Scientist: A cysteine sits amid the strands that form this site on an ester cyclase from Oceanospirillaceae. We start with these sequences.

Target: MTEDNKKLVEQFIYHAWGKGRYHLVRQMIARDFLYHACQSMATNGIDVLIDEIDTLRKALGDFDLVIEDILGEGDRVISVMTLCGTFNKSVFGISPNQKAIGITCAITWQLQRGRVRHMNVMIDMANIQRQLAAA

Nanobody binder, numbered sequentially along the chain: QVQLQESGGGLVQAGGSLRLSCAASGNTFGLKIMGWYRQAPGKEREFVAAITDRGKKLYADSVKGRFTISRDNAKNTVYLQMNSLKPEDTAVYYCASKFGYYWGQGTQVTVSS

The predicted pose of the binder on its target:
């Protein structure tokens, strides 16, 4: 069950951020799915999550992702990933600089009956700011 | 603790080539993204190239077509092949992981005209 939950999260990450297969992402969520962006304290649904993912994927040219770690216990999973590419379009209120960037985020997940019920996304904004200052 | 050690720097004439190496040792957890930055005297450190553990490569526009990044995952080593070197490539070259979470000590590259 914990290993099934970790596999589900890995699949979700690759469909959502990796490939932009949003129709598959919509099939992986619970009826009462909620997404929290920890930085904004906002509570959002699947449409907002997909829009934010799509914006980010389009902002980074030669987009790729690396899953750094996935840990699980019961119905909870924590994942850390880095999204990378060339910073070509505005995202997070930051103007593009056409240089390489890596965006590291941690996500906490709650799974229910093989579906994603809750997500909380935390982005390492301090590291983004350091990269932009060095660019 | 991760340790990144660069080698292969030196003095070369314009138009020449050098190959830099960066060997990672110690706790290599999280070294899935490796790369190179450089810093010329009086300038800010700038991105040169990065490579993921799956072989996806990113380059600064200033080095595209002249520099090639590669890696040997078994040796935890990343390479930068620098061809058609120009005086403006003169800098200290730093190995970095995860876009600057870890840094090496740097190796000097000097390109004479």
């Amino acid at each position: 069950m914990t290993e099934d939950n970790k596999k589900l999260v890995e699949q979700f990450i690759y469909h959502a951020w990796g490939k932009g297969r949003y129709h598959l992402v919509r099939q992986m969520i619970a009826r009462d799915f909620l997404y929290h962006a920890c930085q904004s304290m906002a509570t959002n649904g699947i449409d907002v999550l997909i829009d934010e993912i799509d914006t980010l994927r389009k902002a980074l040219g030669d987009f790729d992702l690396v899953i750094e770690d996935i840990l699980g216990e019961g119905d909870r999973v924590i994942s850390v990933m880095t999204l990378c590419g060339t910073f070509n379009k505005s995202v997070f209120g930051i103007s593009p600089n056409q240089k390489a960037i890596g965006i590291t985020c941690a996500i906490t997940w709650q799974l229910q009956r093989g579906r994603v019920r809750h997500m909380n996304v935390m982005i390492d904004m301090a590291n983004i700011q350091r990269q932009l200052a060095a660019a | 603790q991760v340790q990144l050690q660069e080698s292969g720097g030196g003095l070369v004439q314009a138009g020449g080539s050098l190959r830099l190496s960066c060997a990672a040792s110690g706790n290599t957890f999280g070294l899935k993204i490796m790369g190179w930055y450089r810093q010329a005297p009086g300038k800010e450190r700038e991105f040169v190239a990065a490579i993921t553990d799956r072989g996806k490569k990113l380059y600064a526009d200033s080095v595209k077509g002249r520099f090639t990044i590669s890696r040997d995952n078994a040796k935890n080593t990343v390479y930068l092949q620098m061809n058609s070197l120009k005086p403006e490539d003169t800098a200290v070259y730093y190995c970095a992981s995860k876009f600057g979470y870890y840094w090496g000590q740097g190796t000097q590259v000097t390109v004479s005209s």

How does the binder approach it?

Colleague: Its CDR loops lie across a sheet that carries the target's Val66, Thr82 and Cys84, with the acidic Asp62, Asp64 and Glu68 along one side. All structures and outcomes here come from a model, and none from laboratory measurement. Each variant is compared with the reference, the best design so far.

Scientist: What about aspartate 53 to threonine, in the binder's CDR2, which only grazes the target's Val66?

Colleague: That is a predicted gain, and it becomes the reference. Thr53 still only grazes Val66, but the binder's Ile33 now reaches Cys84 and its Phe99 reaches the target's Ala100. Removing a negative charge near an acidic surface may help.

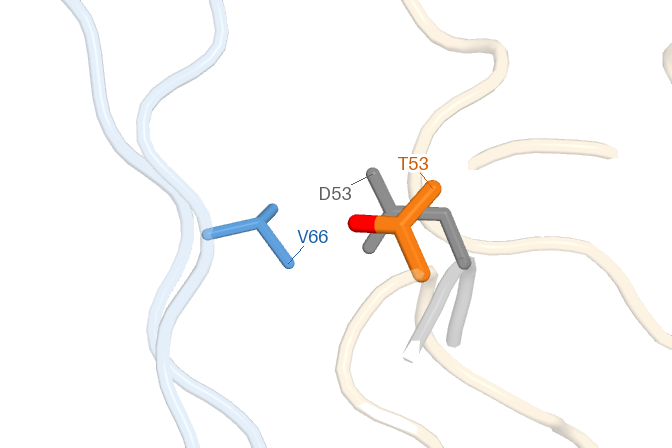
Aspartate 53 to threonine beside Val66, with the old side chain gray, the new one orange and target residues blue. Here and below, any dashes link polar atoms that lie close in one sampled model; some don't hold up in repeat predictions, and the text doesn't count them.

Scientist: And glycine 30 to serine with tyrosine 101 to glutamate? In CDR1, Gly30 brushes the target's Glu68. In CDR3, Tyr101 hydrogen-bonds to the target's Asp124 and rests against Asn127.

Colleague: The pair is expected to hurt. Neither new residue keeps a steady contact. Glutamate may be repelled by Asp124, though the two effects cannot be separated.

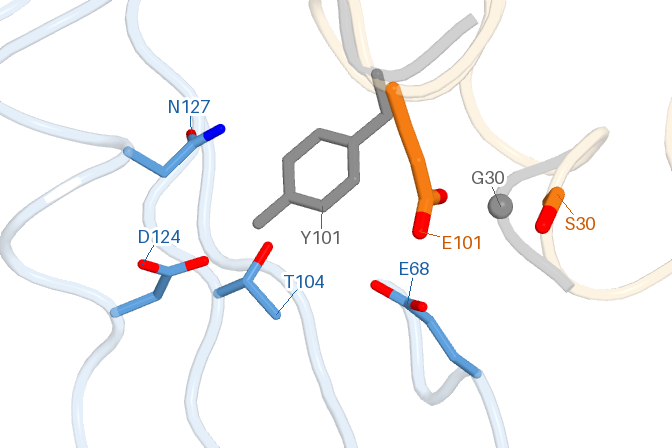
Glycine 30 to serine and tyrosine 101 to glutamate, with the target's Glu68, Asp124 and Asn127.

Scientist: The binder's Leu58, in CDR2, lies against the target's Gly85. What does leucine 58 to threonine do?

Colleague: The calculation disfavors it. Thr58 only skims the target's Ala100, and the binder's Ile33 loses Cys84. Threonine is probably too short to cover the surface that a glycine leaves open.

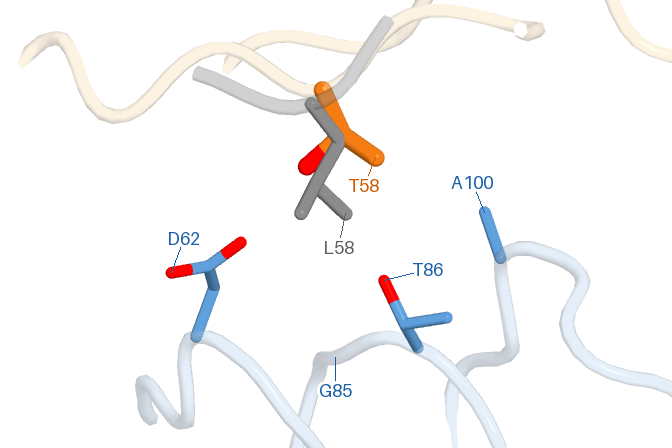
Leucine 58 to threonine near the target's Gly85 and Ala100.

Scientist: Take tyrosine 101 to asparagine, replacing the ring that meets the target's Asp124 and Asn127.

Colleague: That brings a large predicted loss. Asn101 hydrogen-bonds to Asn127 but lets go of Asp124, and the binder's Phe29 and Ile33 lose contacts too. A small polar side chain seems ill suited here.

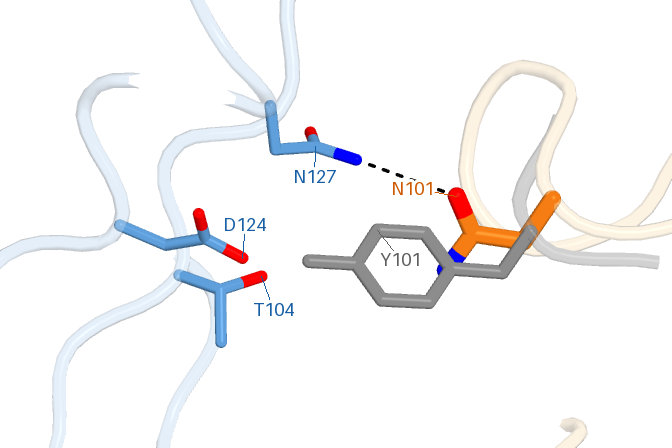
Tyrosine 101 to asparagine, with the target's Asp124 and Asn127.

Scientist: What of leucine 31 to phenylalanine with phenylalanine 99 to tyrosine? Leu31 hardly reaches the target's Glu68, while Phe99, in CDR3, nestles among the target's Cys84, Ala100, Ile101, Gly102 and Gln131.

Colleague: By the model, this variant is far less likely to bind. Its placement is too uncertain to read contacts from. The added hydroxyl might not fit that largely nonpolar pocket, but the new ring at 31 could also be responsible.

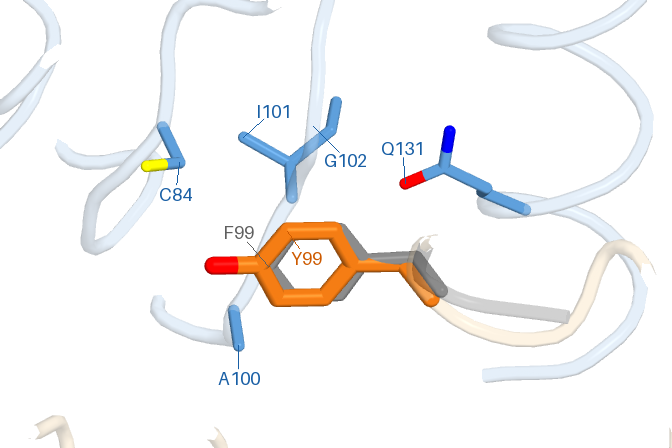
Phenylalanine 99 to tyrosine among the target's Cys84, Ile101 and Gln131.

Scientist: And glycine 30 to arginine with tyrosine 101 to threonine, at the positions facing the target's Glu68 and Asp124, respectively?

Colleague: Together they give a predicted loss. Arg30 forms no salt bridge with Glu68, and Thr101 merely brushes the target's Asn127. Losing bulk at 101 may matter, though neither mutation is isolated.

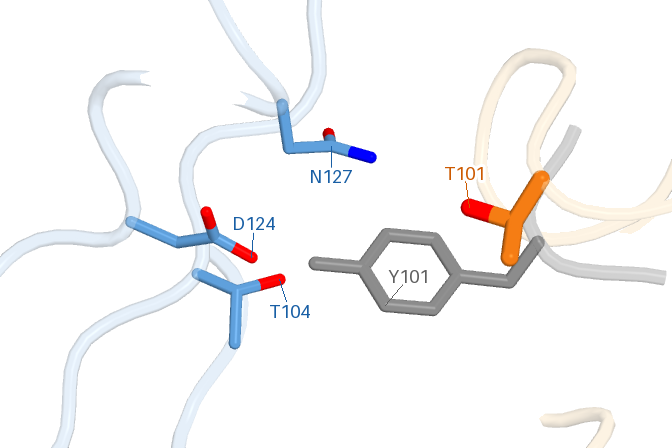
Tyrosine 101 to threonine near the target's Asp124 and Asn127.

Scientist: The binder's Lys98, in CDR3, leans on the target's Thr104. How does lysine 98 to arginine fare?

Colleague: It is favored by the calculation and joins Thr53 in the reference. Arg98 rests against the target's Thr82 instead. Its broad, flat tip may cover the sheet better while keeping a positive charge near Glu68.

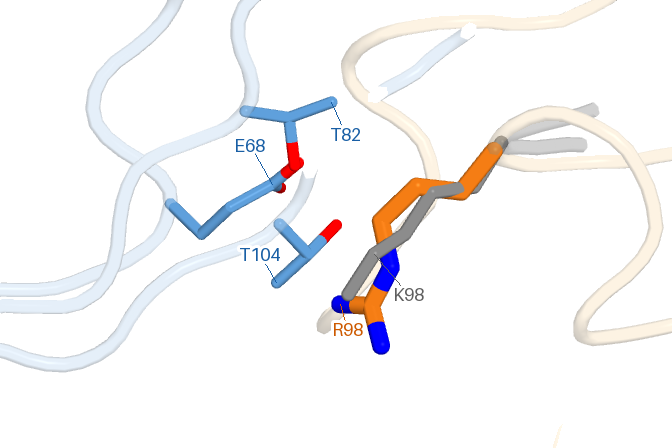
Lysine 98 to arginine, with the target's Glu68, Thr82 and Thr104.

Scientist: Suppose we combine phenylalanine 29 to serine with arginine 98 to serine. Phe29, in CDR1, covers the target's Glu68, Asp69 and Val80, and Arg98 meets Thr82.

Colleague: That is expected to hurt. Ser29 has no lasting contact, Ser98 hydrogen-bonds to Glu68, and the binder's Lys32 loses its bond to the target's Ile67 backbone. New hydrogen bonds elsewhere apparently do not compensate, and the cost cannot be assigned to either serine.

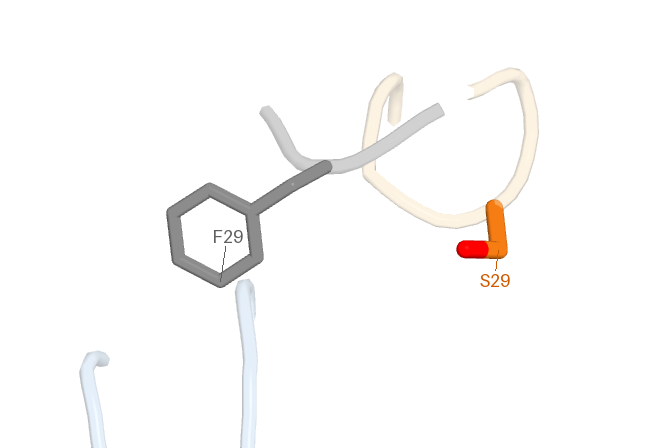
Phenylalanine 29 to serine, with the old binder laid onto the new pose and no target residue close enough to draw.

Scientist: What about leucine 58 to glutamine, where the leucine now touches the target's Cys84 and Gly85?

Colleague: The model makes it less likely to bind. Gln58 hydrogen-bonds to the Gly85 backbone but leaves Cys84, and the binder's Thr52 and Arg54 lose their bonds to the target's Asp64. This patch probably prefers a more hydrophobic cover.

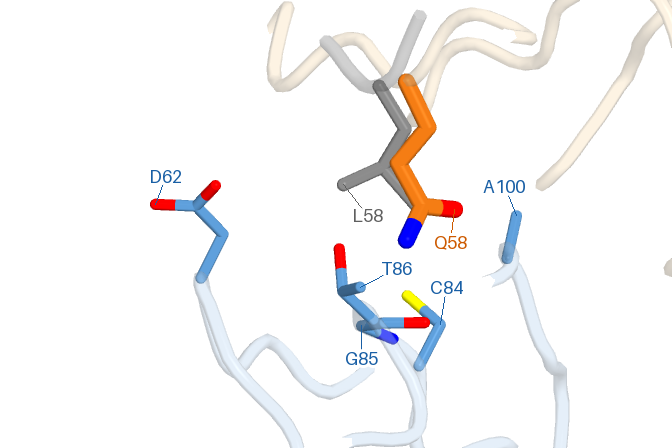
Leucine 58 to glutamine beside the target's Cys84, Gly85 and Ala100.

Scientist: The binder's Thr52, in CDR2, hydrogen-bonds to the target's Asp64 and sits against Val66. What happens with threonine 52 to isoleucine?

Colleague: A loss is predicted. Ile52 touches Val66 and Cys84 but has no hydroxyl for Asp64. The binder's Ile33 and Leu58 lose Cys84, and its Arg54 loses a salt bridge, so the larger side chain may also displace its neighbors.

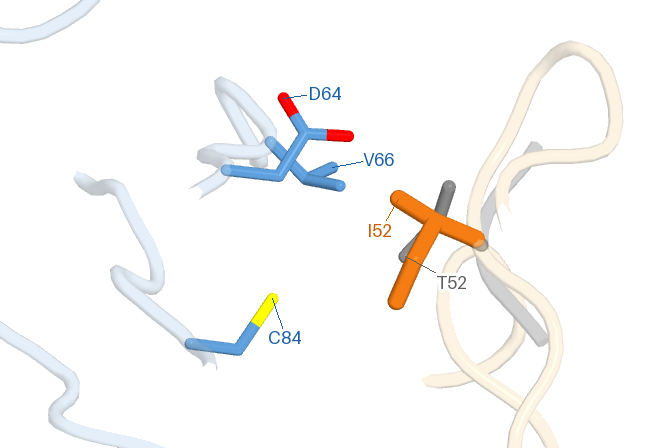
Threonine 52 to isoleucine, with the target's Asp64, Val66 and Cys84.

Scientist: Consider arginine 54 to asparagine with leucine 58 to tyrosine. Arg54 makes that salt bridge, with the target's Asp64, and Leu58 covers Cys84 and Gly85.

Colleague: The pair is expected to help, and both enter the reference. Asn54 hydrogen-bonds to Asp64 and the target's Leu65 backbone. Tyr58 spans the target's Cys84, Gly85 and Ala100 and bonds to the Asp62 backbone. The ring plausibly supplies nonpolar cover and a polar anchor at once, but neither mutation can be credited alone.

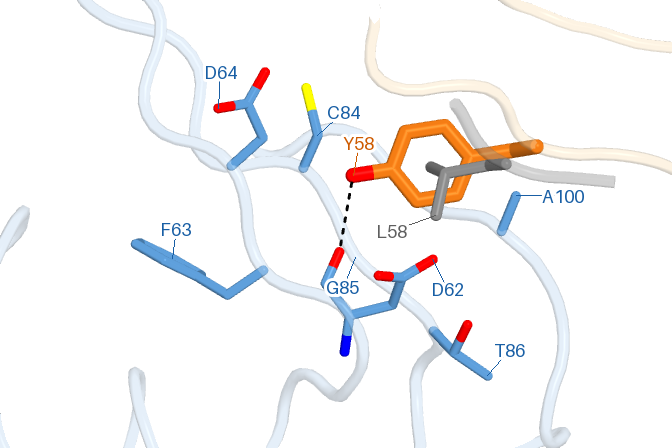
Leucine 58 to tyrosine, with the target's Asp62, Cys84, Gly85 and Ala100.

Scientist: And glycine 100 to isoleucine with tyrosine 101 to histidine? The binder's Gly100 grazes the target's Asn127, while Tyr101 meets Thr104, Asp124 and Asn127.

Colleague: This variant is disfavored by the calculation. Ile100 reaches the target's Arg130 and Gln131, and His101 hydrogen-bonds to Asp124 and Asn127, though it leaves Thr104. These contacts do not readily explain the result.

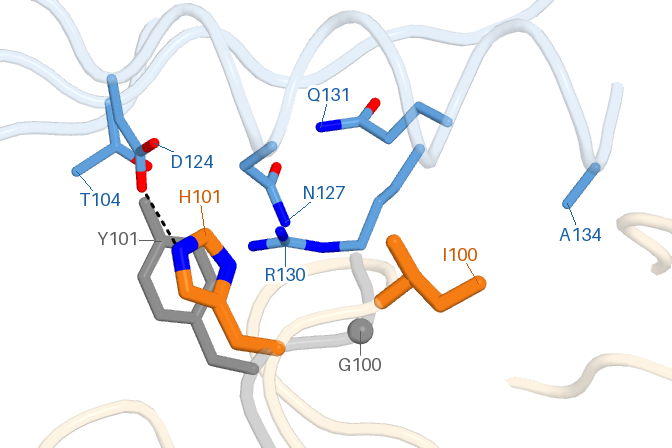
Glycine 100 to isoleucine and tyrosine 101 to histidine, with the target's Asp124, Asn127, Arg130 and Gln131.

Scientist: What about threonine 52 to glycine with tyrosine 58 to alanine? Thr52 touches the target's Asp64, Val66 and Cys84, and Tyr58 stretches from its Asp62 to Ala100.

Colleague: The predicted loss is large. Gly52 holds no steady contact, Ala58 scarcely reaches Ala100, and the binder's Asn54 loses its bond to Leu65. Removing both side chains probably leaves CDR2 with little grip.

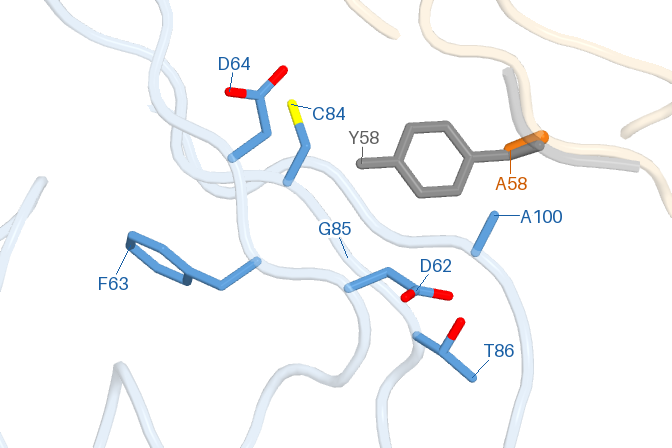
Tyrosine 58 to alanine near the target's Asp62, Cys84, Gly85 and Ala100.

Scientist: How does phenylalanine 29 to threonine do, given that the ring covers the target's Glu68, Asp69 and Val80?

Colleague: The prediction is essentially unchanged, so the reference keeps Phe29. Thr29 only brushes the two acidic residues, and the binder's Arg98 picks up the target's Thr104. The ring seems to contribute less than its contacts suggest.

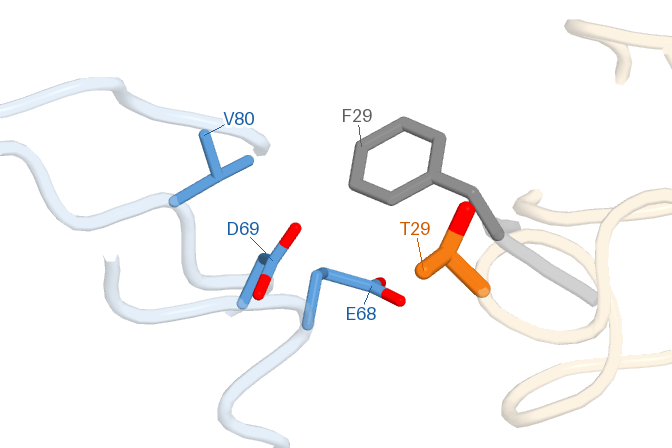
Phenylalanine 29 to threonine, with the target's Glu68, Asp69 and Val80.

Scientist: And phenylalanine 99 to serine, where the ring sits among the target's Ala100, Ile101, Gly102 and Gln131?

Colleague: It is expected to hurt badly. Ser99 makes no stable contact, and the binder's Tyr101 loses the target's Asp124 and Asn127. The phenyl ring likely both fills the pocket and positions CDR3.

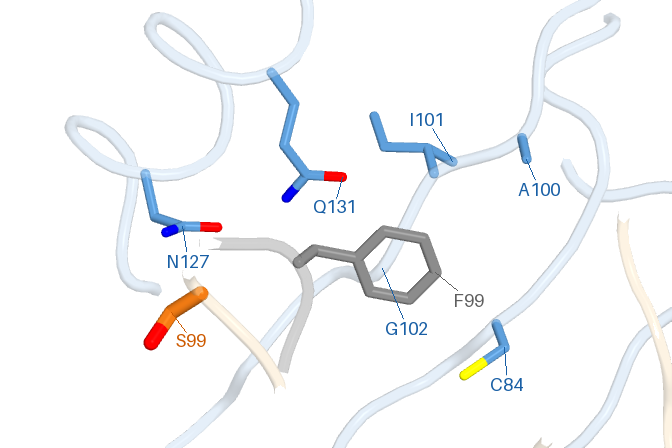
Phenylalanine 99 to serine among the target's Ala100, Ile101, Gly102 and Gln131.

Scientist: What about isoleucine 33 to histidine with phenylalanine 99 to tryptophan? Ile33, in CDR1, lies on the target's Val66, Thr82 and Cys84, and Phe99 occupies that same pocket.

Colleague: The calculation strongly disfavors them. Trp99 keeps the pocket contacts and adds Cys84 and a backbone hydrogen bond to Asn127, while His33 only skims Cys84. The lost hydrophobic packing at 33 is a plausible cause, though tryptophan may contribute.

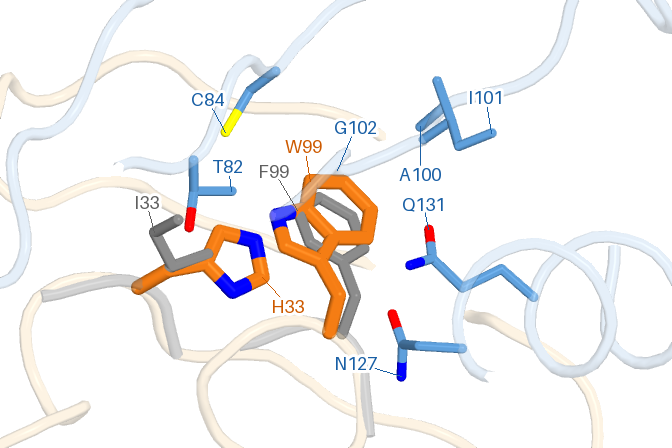
Isoleucine 33 to histidine and phenylalanine 99 to tryptophan, with the target's Thr82, Cys84, Ile101 and Asn127.

Scientist: And tyrosine 101 to methionine, replacing the ring against the target's Thr104, Asp124 and Asn127?

Colleague: By the model, it is about as likely to bind, and the reference stays. Met101 has no persistent contact, while the binder's Arg98 gains a salt bridge to Glu68, which may compensate. The bond to Asp124 therefore seems dispensable, and the contacts leave unclear why methionine is tolerated when asparagine is not.

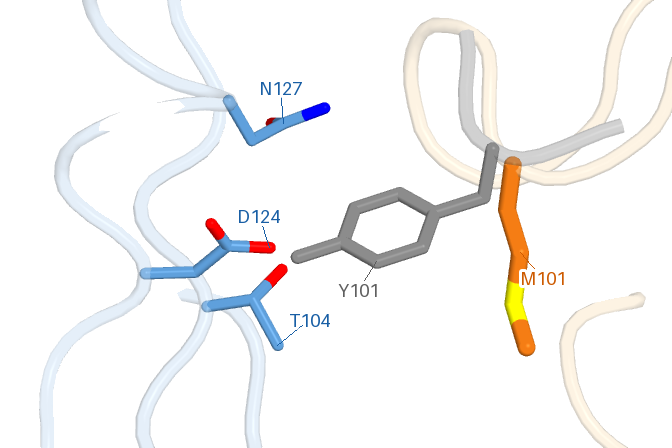
Tyrosine 101 to methionine near the target's Thr104, Asp124 and Asn127.

Scientist: Which design is best overall?

Colleague: The one carrying Thr53, Asn54, Tyr58 and Arg98, a large predicted gain over the start, with a confidently modelled interface.

Its sequence is: QVQLQESGGGLVQAGGSLRLSCAASGNTFGLKIMGWYRQAPGKEREFVAAITTNGKKYYADSVKGRFTISRDNAKNTVYLQMNSLKPEDTAVYYCASRFGYYWGQGTQVTVSS

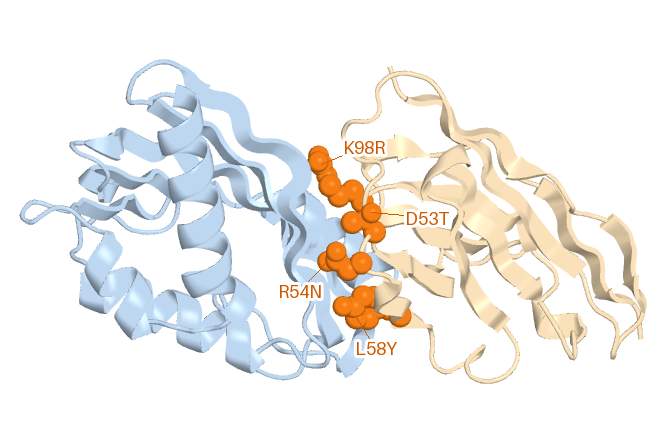
The final complex, with the target pale blue, the binder pale orange and side chains that differ from the start as orange spheres.

Scientist: So what does this target want from a binder?

Colleague: The predictions favor nonpolar cover on the sheet and hydrogen bonds along its acidic edge. The binder's Phe99 fills the pocket by the target's Ile101, and Ile33 appears to suit Val66, Thr82 and Cys84. Position 52 is best with a small hydroxyl side chain for the target's Asp64, and Asn54 with Tyr58 is favored as a pair, the ring covering Cys84 and Gly85. Threonine beats aspartate at 53, and arginine beats lysine at 98. Position 101 accepts tyrosine or methionine, and 29 can do without its ring.

The predictions argue against shrinking 99, putting threonine or glutamine at 58, isoleucine at 52, or a small polar residue at 101. A new hydrogen bond alone is no assurance of a predicted gain.